# Fitting a minibinder to the mixed surface of RcsC

A protein surface that mixes greasy side chains, hydroxyl groups and charges poses an awkward chemical problem. Covering the greasy parts is usually favorable, but every polar group buried along with them gives up water and needs a new partner. This site on the sensor histidine kinase RcsC, from Burkholderiaceae, offered just such a mixture to a 72-residue minibinder that met it with two helices.

Target sequence: MKVLLVDDYRTSTDSLANVACSMGHAVTRAYTGLDALVAASGEGAFELILLDIGLPDINGHELCMRLRASEKYASRRIFSLTADEDVGERFDMSCFDGQLLKPLSLEEFESLLAG

Starting binder: NVNPKKTRKVERKVKRAWRRFMKAFVVAERHYRNGGPSEEADRRLIGAVEVLEPLTRELLPRRRAAARAAAQ

Backbone model:
Amino acid sequence: MKVLLVDDYRTSTDSLANVACSMGHAVTRAYTGLDALVAASGEGAFELILLDIGLPDINGHELCMRLRASEKYASRRIFSLTADEDVGERFDMSCFDGQLLKPLSLEEFESLLAG
Amino acid sequence: NVNPKKTRKVERKVKRAWRRFMKAFVVAERHYRNGGPSEEADRRLIGAVEVLEPLTRELLPRRRAAARAAAQ
């Protein structure tokens, strides 16, 4: 699966990307919202985008809205991945296909990557 | 070519290593959000990945072989 993983914490992002790659997926990493938009504008489309809300330049909700505004990602799978249970109370999360809370079970993560 | 007992053994190792990885992941992210990264938390997360990653690389071809055999 072609995956975009967006999170500003390099150790965390790289760790999760490495594990997903070892499971047989193609993972592109972005550490800012602008880097994510550049990656998403490239050839082809990511089948899954996982993003954290707390990005340093734009929040993840705004990133999701901008992705959804494009024809390319209008119906593609975009999930938030966060430890913050309260994010749904503070932000309109309707543009996301779902909110994933850490810690994830292995089964949850495998099911997500299976599509 | 596929040994189901060996595959299940690797699956159990992956599940244990996954739990260790997620525990370290949550701790590292908590530090990051609450005061900045912790060298110890980062070290534990990286160490957990070093255990998990080769196990998932071992498991993937075994699962693919098992899926091909079951489809025939």

Nothing here was measured: all structures and binding effects were computational predictions. Each mutant was built on the best design so far, called the baseline, and compared with it.

## Around the target's Ser12 and Lys102

The first edit, F25D, replaced a phenylalanine on the binder's first helix that lay against the target's Ser12, Leu16 and Lys102. Relative to the starting design, it made a better predicted binder. Asp25 kept the contact with Lys102, added a salt bridge to it and hydrogen-bonded to Ser12. A carboxylate probably suited the amine and hydroxyl better than a ring did, although nearby contacts also shifted. F25D was carried forward.

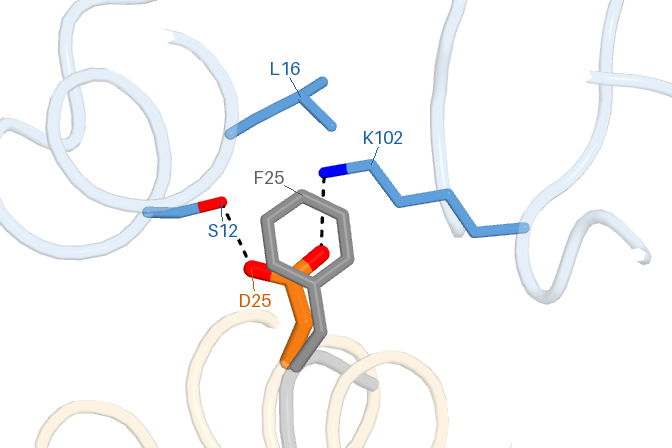
F25D beside the target's Ser12, Leu16 and Lys102, with the old side chain in gray, the new one in orange and target residues in blue. Each close-up shows one of several predicted models, with close polar atoms joined by dashes; a bond that most other predictions lack is treated as absent in the text.

R33K+L45Y changed an arginine that paired with the target's Asp7, Asp8 and Asp52, and a second-helix leucine that touched its Thr11, Ser12 and Ser15. Modeling suggested a large loss of affinity. Lys33 found no steady partner, while Tyr45 hydrogen-bonded to Ser15 and the backbone of Thr11 and Ser12. The ring may have been too bulky despite those bonds, but neither edit was tested alone.

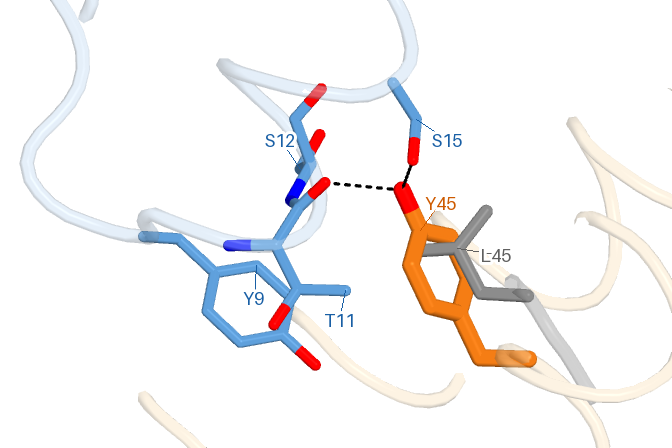
L45Y with the target's Tyr9, Thr11, Ser12 and Ser15.

E29D shortened a first-helix glutamate that touched the target's Tyr9 and Ala83, paired with Lys102 and sat near the like charges of Asp7 and Asp52. The computed verdict was neutral, and the baseline stayed. Asp29 touched only Ala83, and the binder's Arg33 lost its salt bridges. Reduced repulsion may have offset the lost attractions.

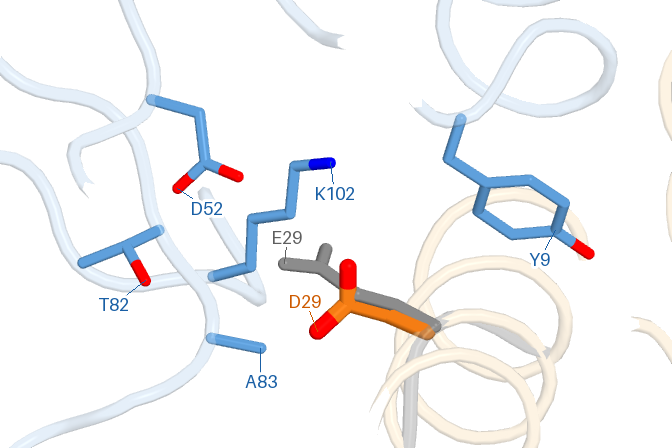
E29D among the target's Tyr9, Asp52, Thr82, Ala83 and Lys102.

## The second helix and the target's Ser22

E53M+L59R altered two second-helix residues: Glu53 only grazed the target's Asn18 and Ser22, and Leu59 had no lasting contact. The pair was predicted to bind better than the baseline. Met53 settled against the target's Asn18, Val19 and Ser22, and Arg59 formed a salt bridge with its Glu110. Added packing, charge pairing or both could explain the gain. Both edits joined F25D in the baseline.

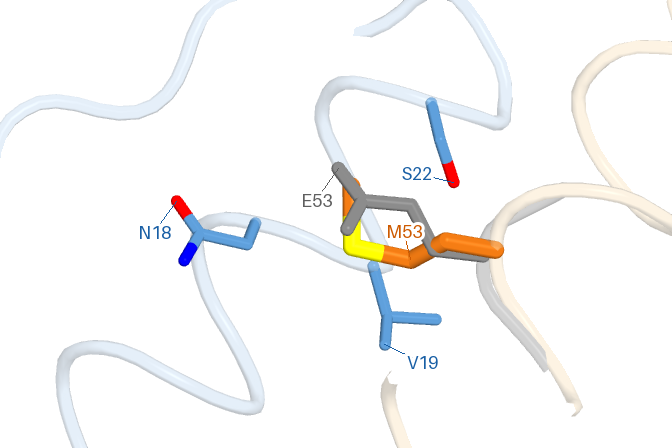
E53M beside the target's Asn18, Val19 and Ser22.

A28Y+T56I replaced a first-helix alanine resting on the target's Tyr9 and a second-helix threonine that touched its Met23 and hydrogen-bonded to its Ser22. In the model, affinity fell sharply. Tyr28 spread across the target's Tyr9, Thr11 and Ser12, while the binder's Tyr32 lost its hold on the target's Asp8. Ile56 kept the packing but had no hydroxyl to offer. Crowding at one site and a missing hydrogen bond at the other were both plausible causes.

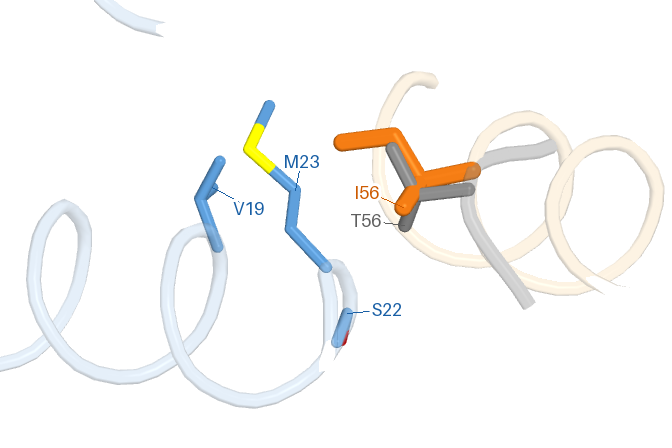
T56I with the target's Val19, Ser22 and Met23.

T56L changed only that threonine, the neighbor of the target's Ser22 and Met23. The edit was computed to destabilize binding. Leu56 touched both residues and also reached the target's Val19, but the hydrogen bond was gone. Extra greasy contact apparently could not replace a small side chain with a well-placed hydroxyl.

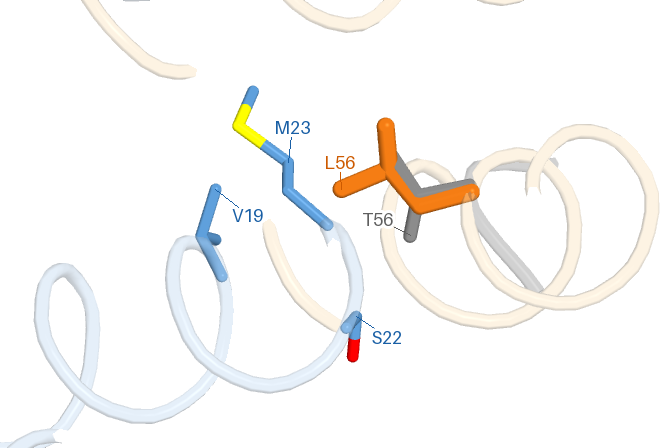
T56L with the target's Val19, Ser22 and Met23.

R19K+T56L combined the same replacement of Thr56 with an edit to the binder's Arg19, which had no steady target contact. Compared with the baseline, this was a poorer predicted binder. Lys19 also stayed unengaged, and Leu56 again lacked the bond to the target's Ser22. T56L was probably enough to explain the loss.

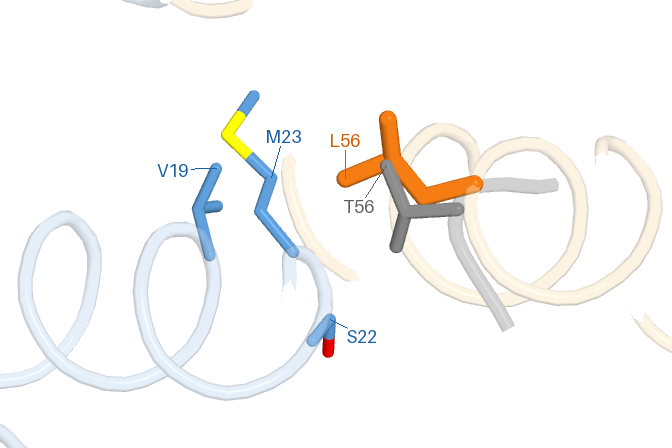
T56L, from R19K+T56L, beside the target's Val19, Ser22 and Met23.

## The target's loops and the rim of the site

V26M+Y32A changed two first-helix residues. Val26 sat against the target's Ala83, Lys102 and Pro103, while Tyr32 covered its Asp8 and Tyr9 and hydrogen-bonded to Asp8. Modeling indicated that the binder lost affinity. Met26 no longer touched Ala83, and Ala32 retained only the contact with Tyr9. Losing the tyrosine's ring and hydroxyl may have mattered, as may the methionine's different shape.

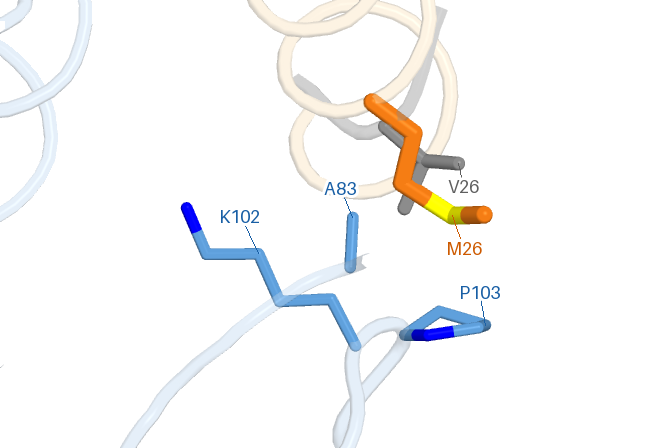
V26M against the target's Ala83, Lys102 and Pro103.

E11Q removed the charge from a first-helix glutamate with no regular partner on the target. The predicted effect on binding was destabilizing. Gln11 brushed the target's Leu106 and Glu110, and the binder's Val14 and Lys15 gained contact with Leu106. These contacts did not explain the result.

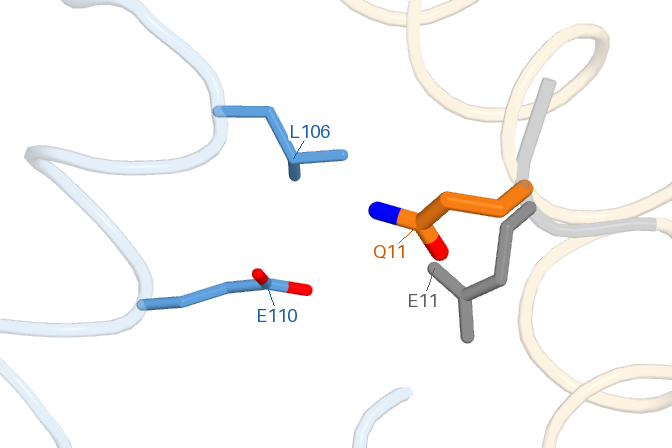
E11Q near the target's Leu106 and Glu110.

E40K reversed the charge of a second-helix residue that made no sustained contact with RcsC. The mutant was predicted to be about equivalent to the baseline and was not kept. Lys40 found no partner either, so the position was probably too remote for its charge to matter.

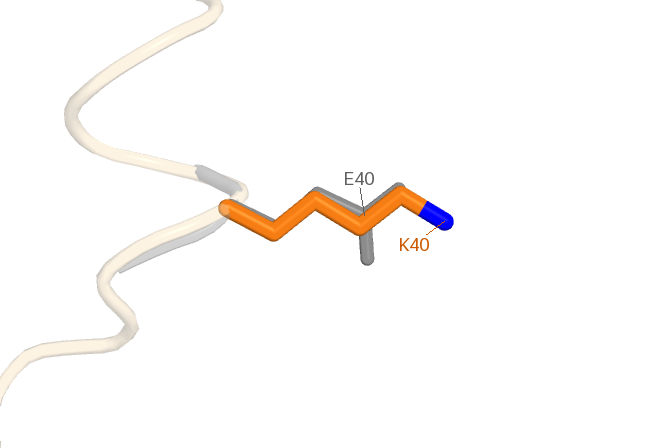
E40K, with no target residue close enough to be drawn.

## The patch between the target's Val19 and Leu104

M22Q+T56L replaced a first-helix methionine lying on the target's Pro103 and Leu104, along with the threonine bonded to its Ser22. The calculations suggested a drop in affinity. Gln22 kept the methionine's partners and added a hydrogen bond to the Leu104 backbone, while Leu56 lost the bond to Ser22. Since T56L was unfavorable alone, the result showed only that glutamine did not rescue it.

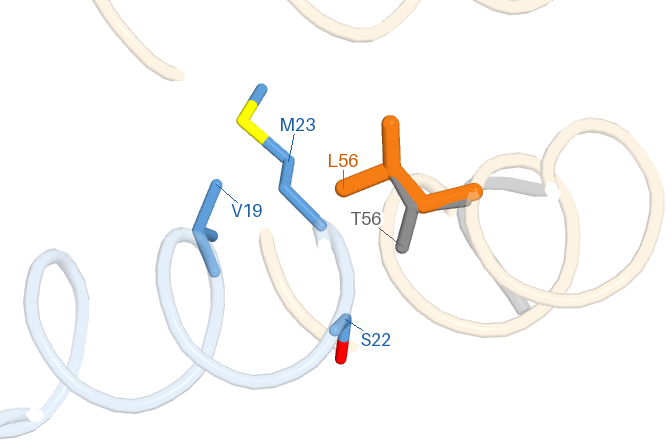
T56L, from M22Q+T56L, beside the target's Val19, Ser22 and Met23.

F21Y added a hydroxyl to a first-helix ring nestled against the target's Ser15, Leu16 and Val19. The computed effect was neutral, leaving the baseline unchanged. Tyr21 hydrogen-bonded to the Leu16 backbone but lost contact with Ser15, which looked like an even trade.

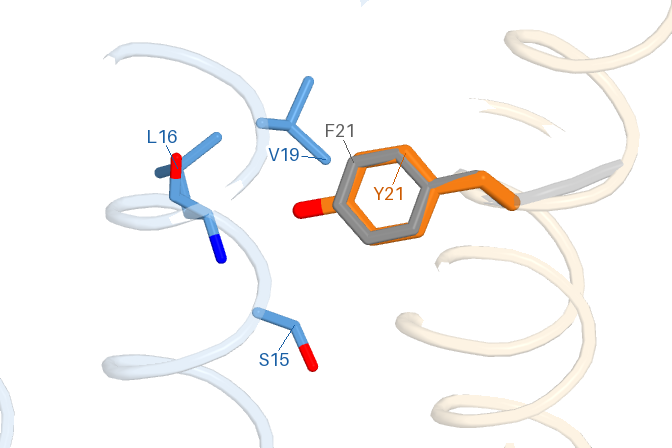
F21Y against the target's Ser15, Leu16 and Val19.

## The target's Ala83 and its aspartate cluster

R30V replaced a first-helix arginine that only skimmed the target's Ala83. Relative to the baseline, it gave a comparable predicted binder and was set aside. Val30 made no steady contact, suggesting that the arginine's light touch had contributed little.

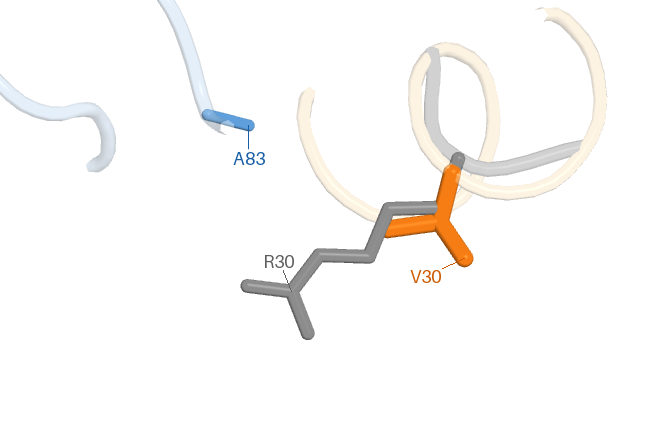
R30V near the target's Ala83.

E29D+N34S changed the binder's uninvolved Asn34 and its Glu29, which now hydrogen-bonded to the target's Thr82 and Ala83 backbone as well as pairing with Lys102. Modeling suggested that affinity was retained, and the baseline stood. Asp29 kept only faint contact with the target's Tyr9 and Ala83, and Ser34 had none. Once more, relief from the target's negatively charged Asp52 may have balanced the lost bonds.

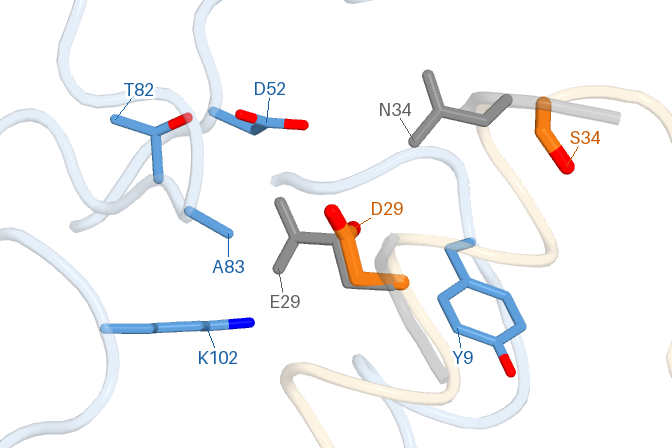
E29D+N34S with the target's Tyr9, Asp52, Thr82, Ala83 and Lys102.

R33H removed the arginine that bridged to the target's Asp7, Asp8 and Asp52. The prediction came out neutral, and the edit was not adopted. His33 had no stable contact, so those salt bridges seemed worth little overall, perhaps because water served the charges about as well. In hindsight, this cast suspicion on the tyrosine in R33K+L45Y.

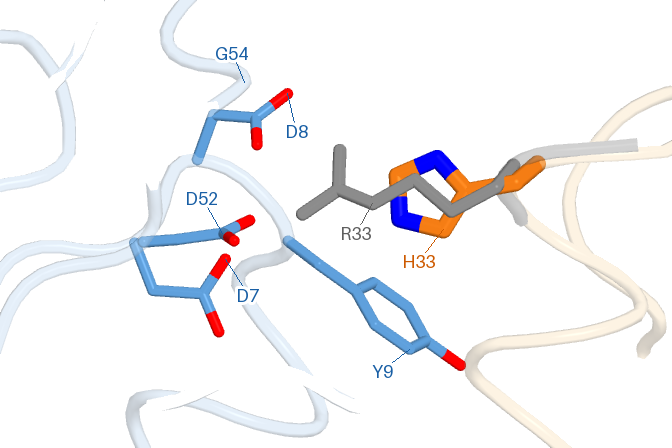
R33H with the target's Asp7, Asp8, Tyr9, Asp52 and Gly54.

## The hydrophobic patch and the target's Glu110

F21Y+R59Y edited the ring on the target's Ser15, Leu16 and Val19, together with the arginine paired with its Glu110. The mutant was a weaker predicted binder than the baseline. Tyr21 behaved as before, while Tyr59 hardly reached Glu110. Because F21Y alone was neutral, R59Y and the lost salt bridge were the likelier cause.

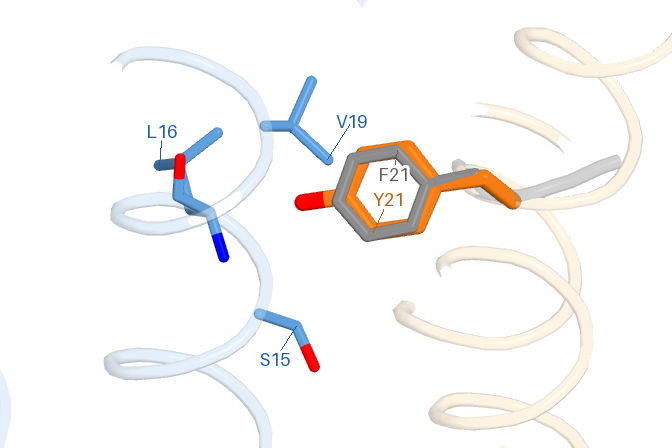
F21Y, from F21Y+R59Y, beside the target's Ser15, Leu16 and Val19.

W18M+M22F moved aromatic bulk one turn along the first helix. Trp18 had touched the target's Val19, Ser105, Leu106 and Phe109 and hydrogen-bonded to its Leu104 backbone, while Met22 lay on Pro103 and Leu104. Modeled affinity held about level, so the pair was not kept. Met18 lost the hydrogen bond but reached the target's Met23, and Phe22 extended to its Leu16, Lys102 and Phe109. The larger residue may have compensated for the smaller one.

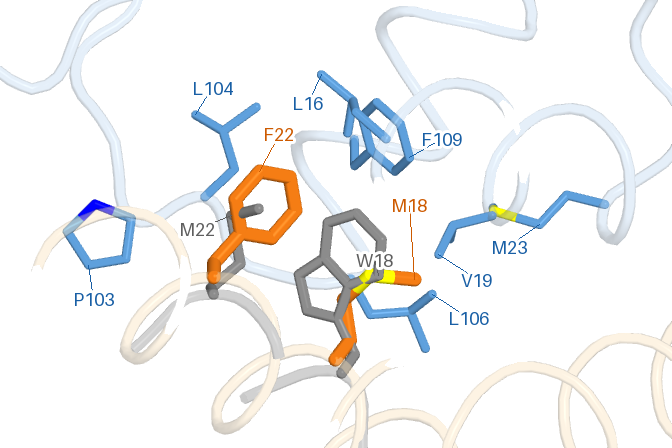
W18M+M22F among the target's Leu16, Val19, Met23, Pro103, Leu104, Leu106 and Phe109.

## The whole interface

The best design was F25D+E53M+L59R. It was predicted to bind far better than the starting design, and its interface was modeled with confidence.

Final binder: NVNPKKTRKVERKVKRAWRRFMKADVVAERHYRNGGPSEEADRRLIGAVEVLMPLTRERLPRRRAAARAAAQ

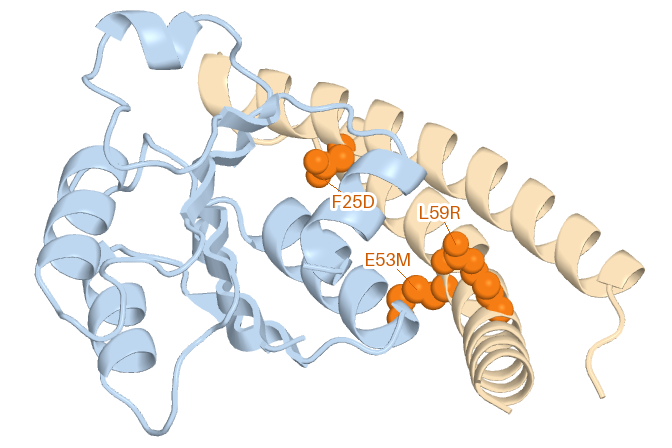
The final complex, with the target in pale blue, the binder in pale orange and the side chains that differ from the start as orange spheres.

The predictions favored a hydrophobic center with specific polar partners around it. Binder positions 18, 21 and 22 covered the patch around the target's Val19, Leu104 and Phe109, and accepted more than one arrangement of large, mostly nonpolar side chains. Nearby, the models preferred aspartate at binder position 25, facing the target's Ser12 and Lys102, and threonine at 56, facing its Ser22. Methionine at 53 and arginine at 59 were favored as a pair, supplying packing near the target's Val19 and a positive charge for its Glu110.

Binder positions 29, 30, 33 and 40 tolerated at least some change, even where salt bridges disappeared. The predictions argued against a purely greasy residue at 56, glutamine at 11 and probably tyrosine at 59. With less certainty, because the edits were never separated, they also discouraged tyrosine at 28 or 45 and the combination V26M+Y32A.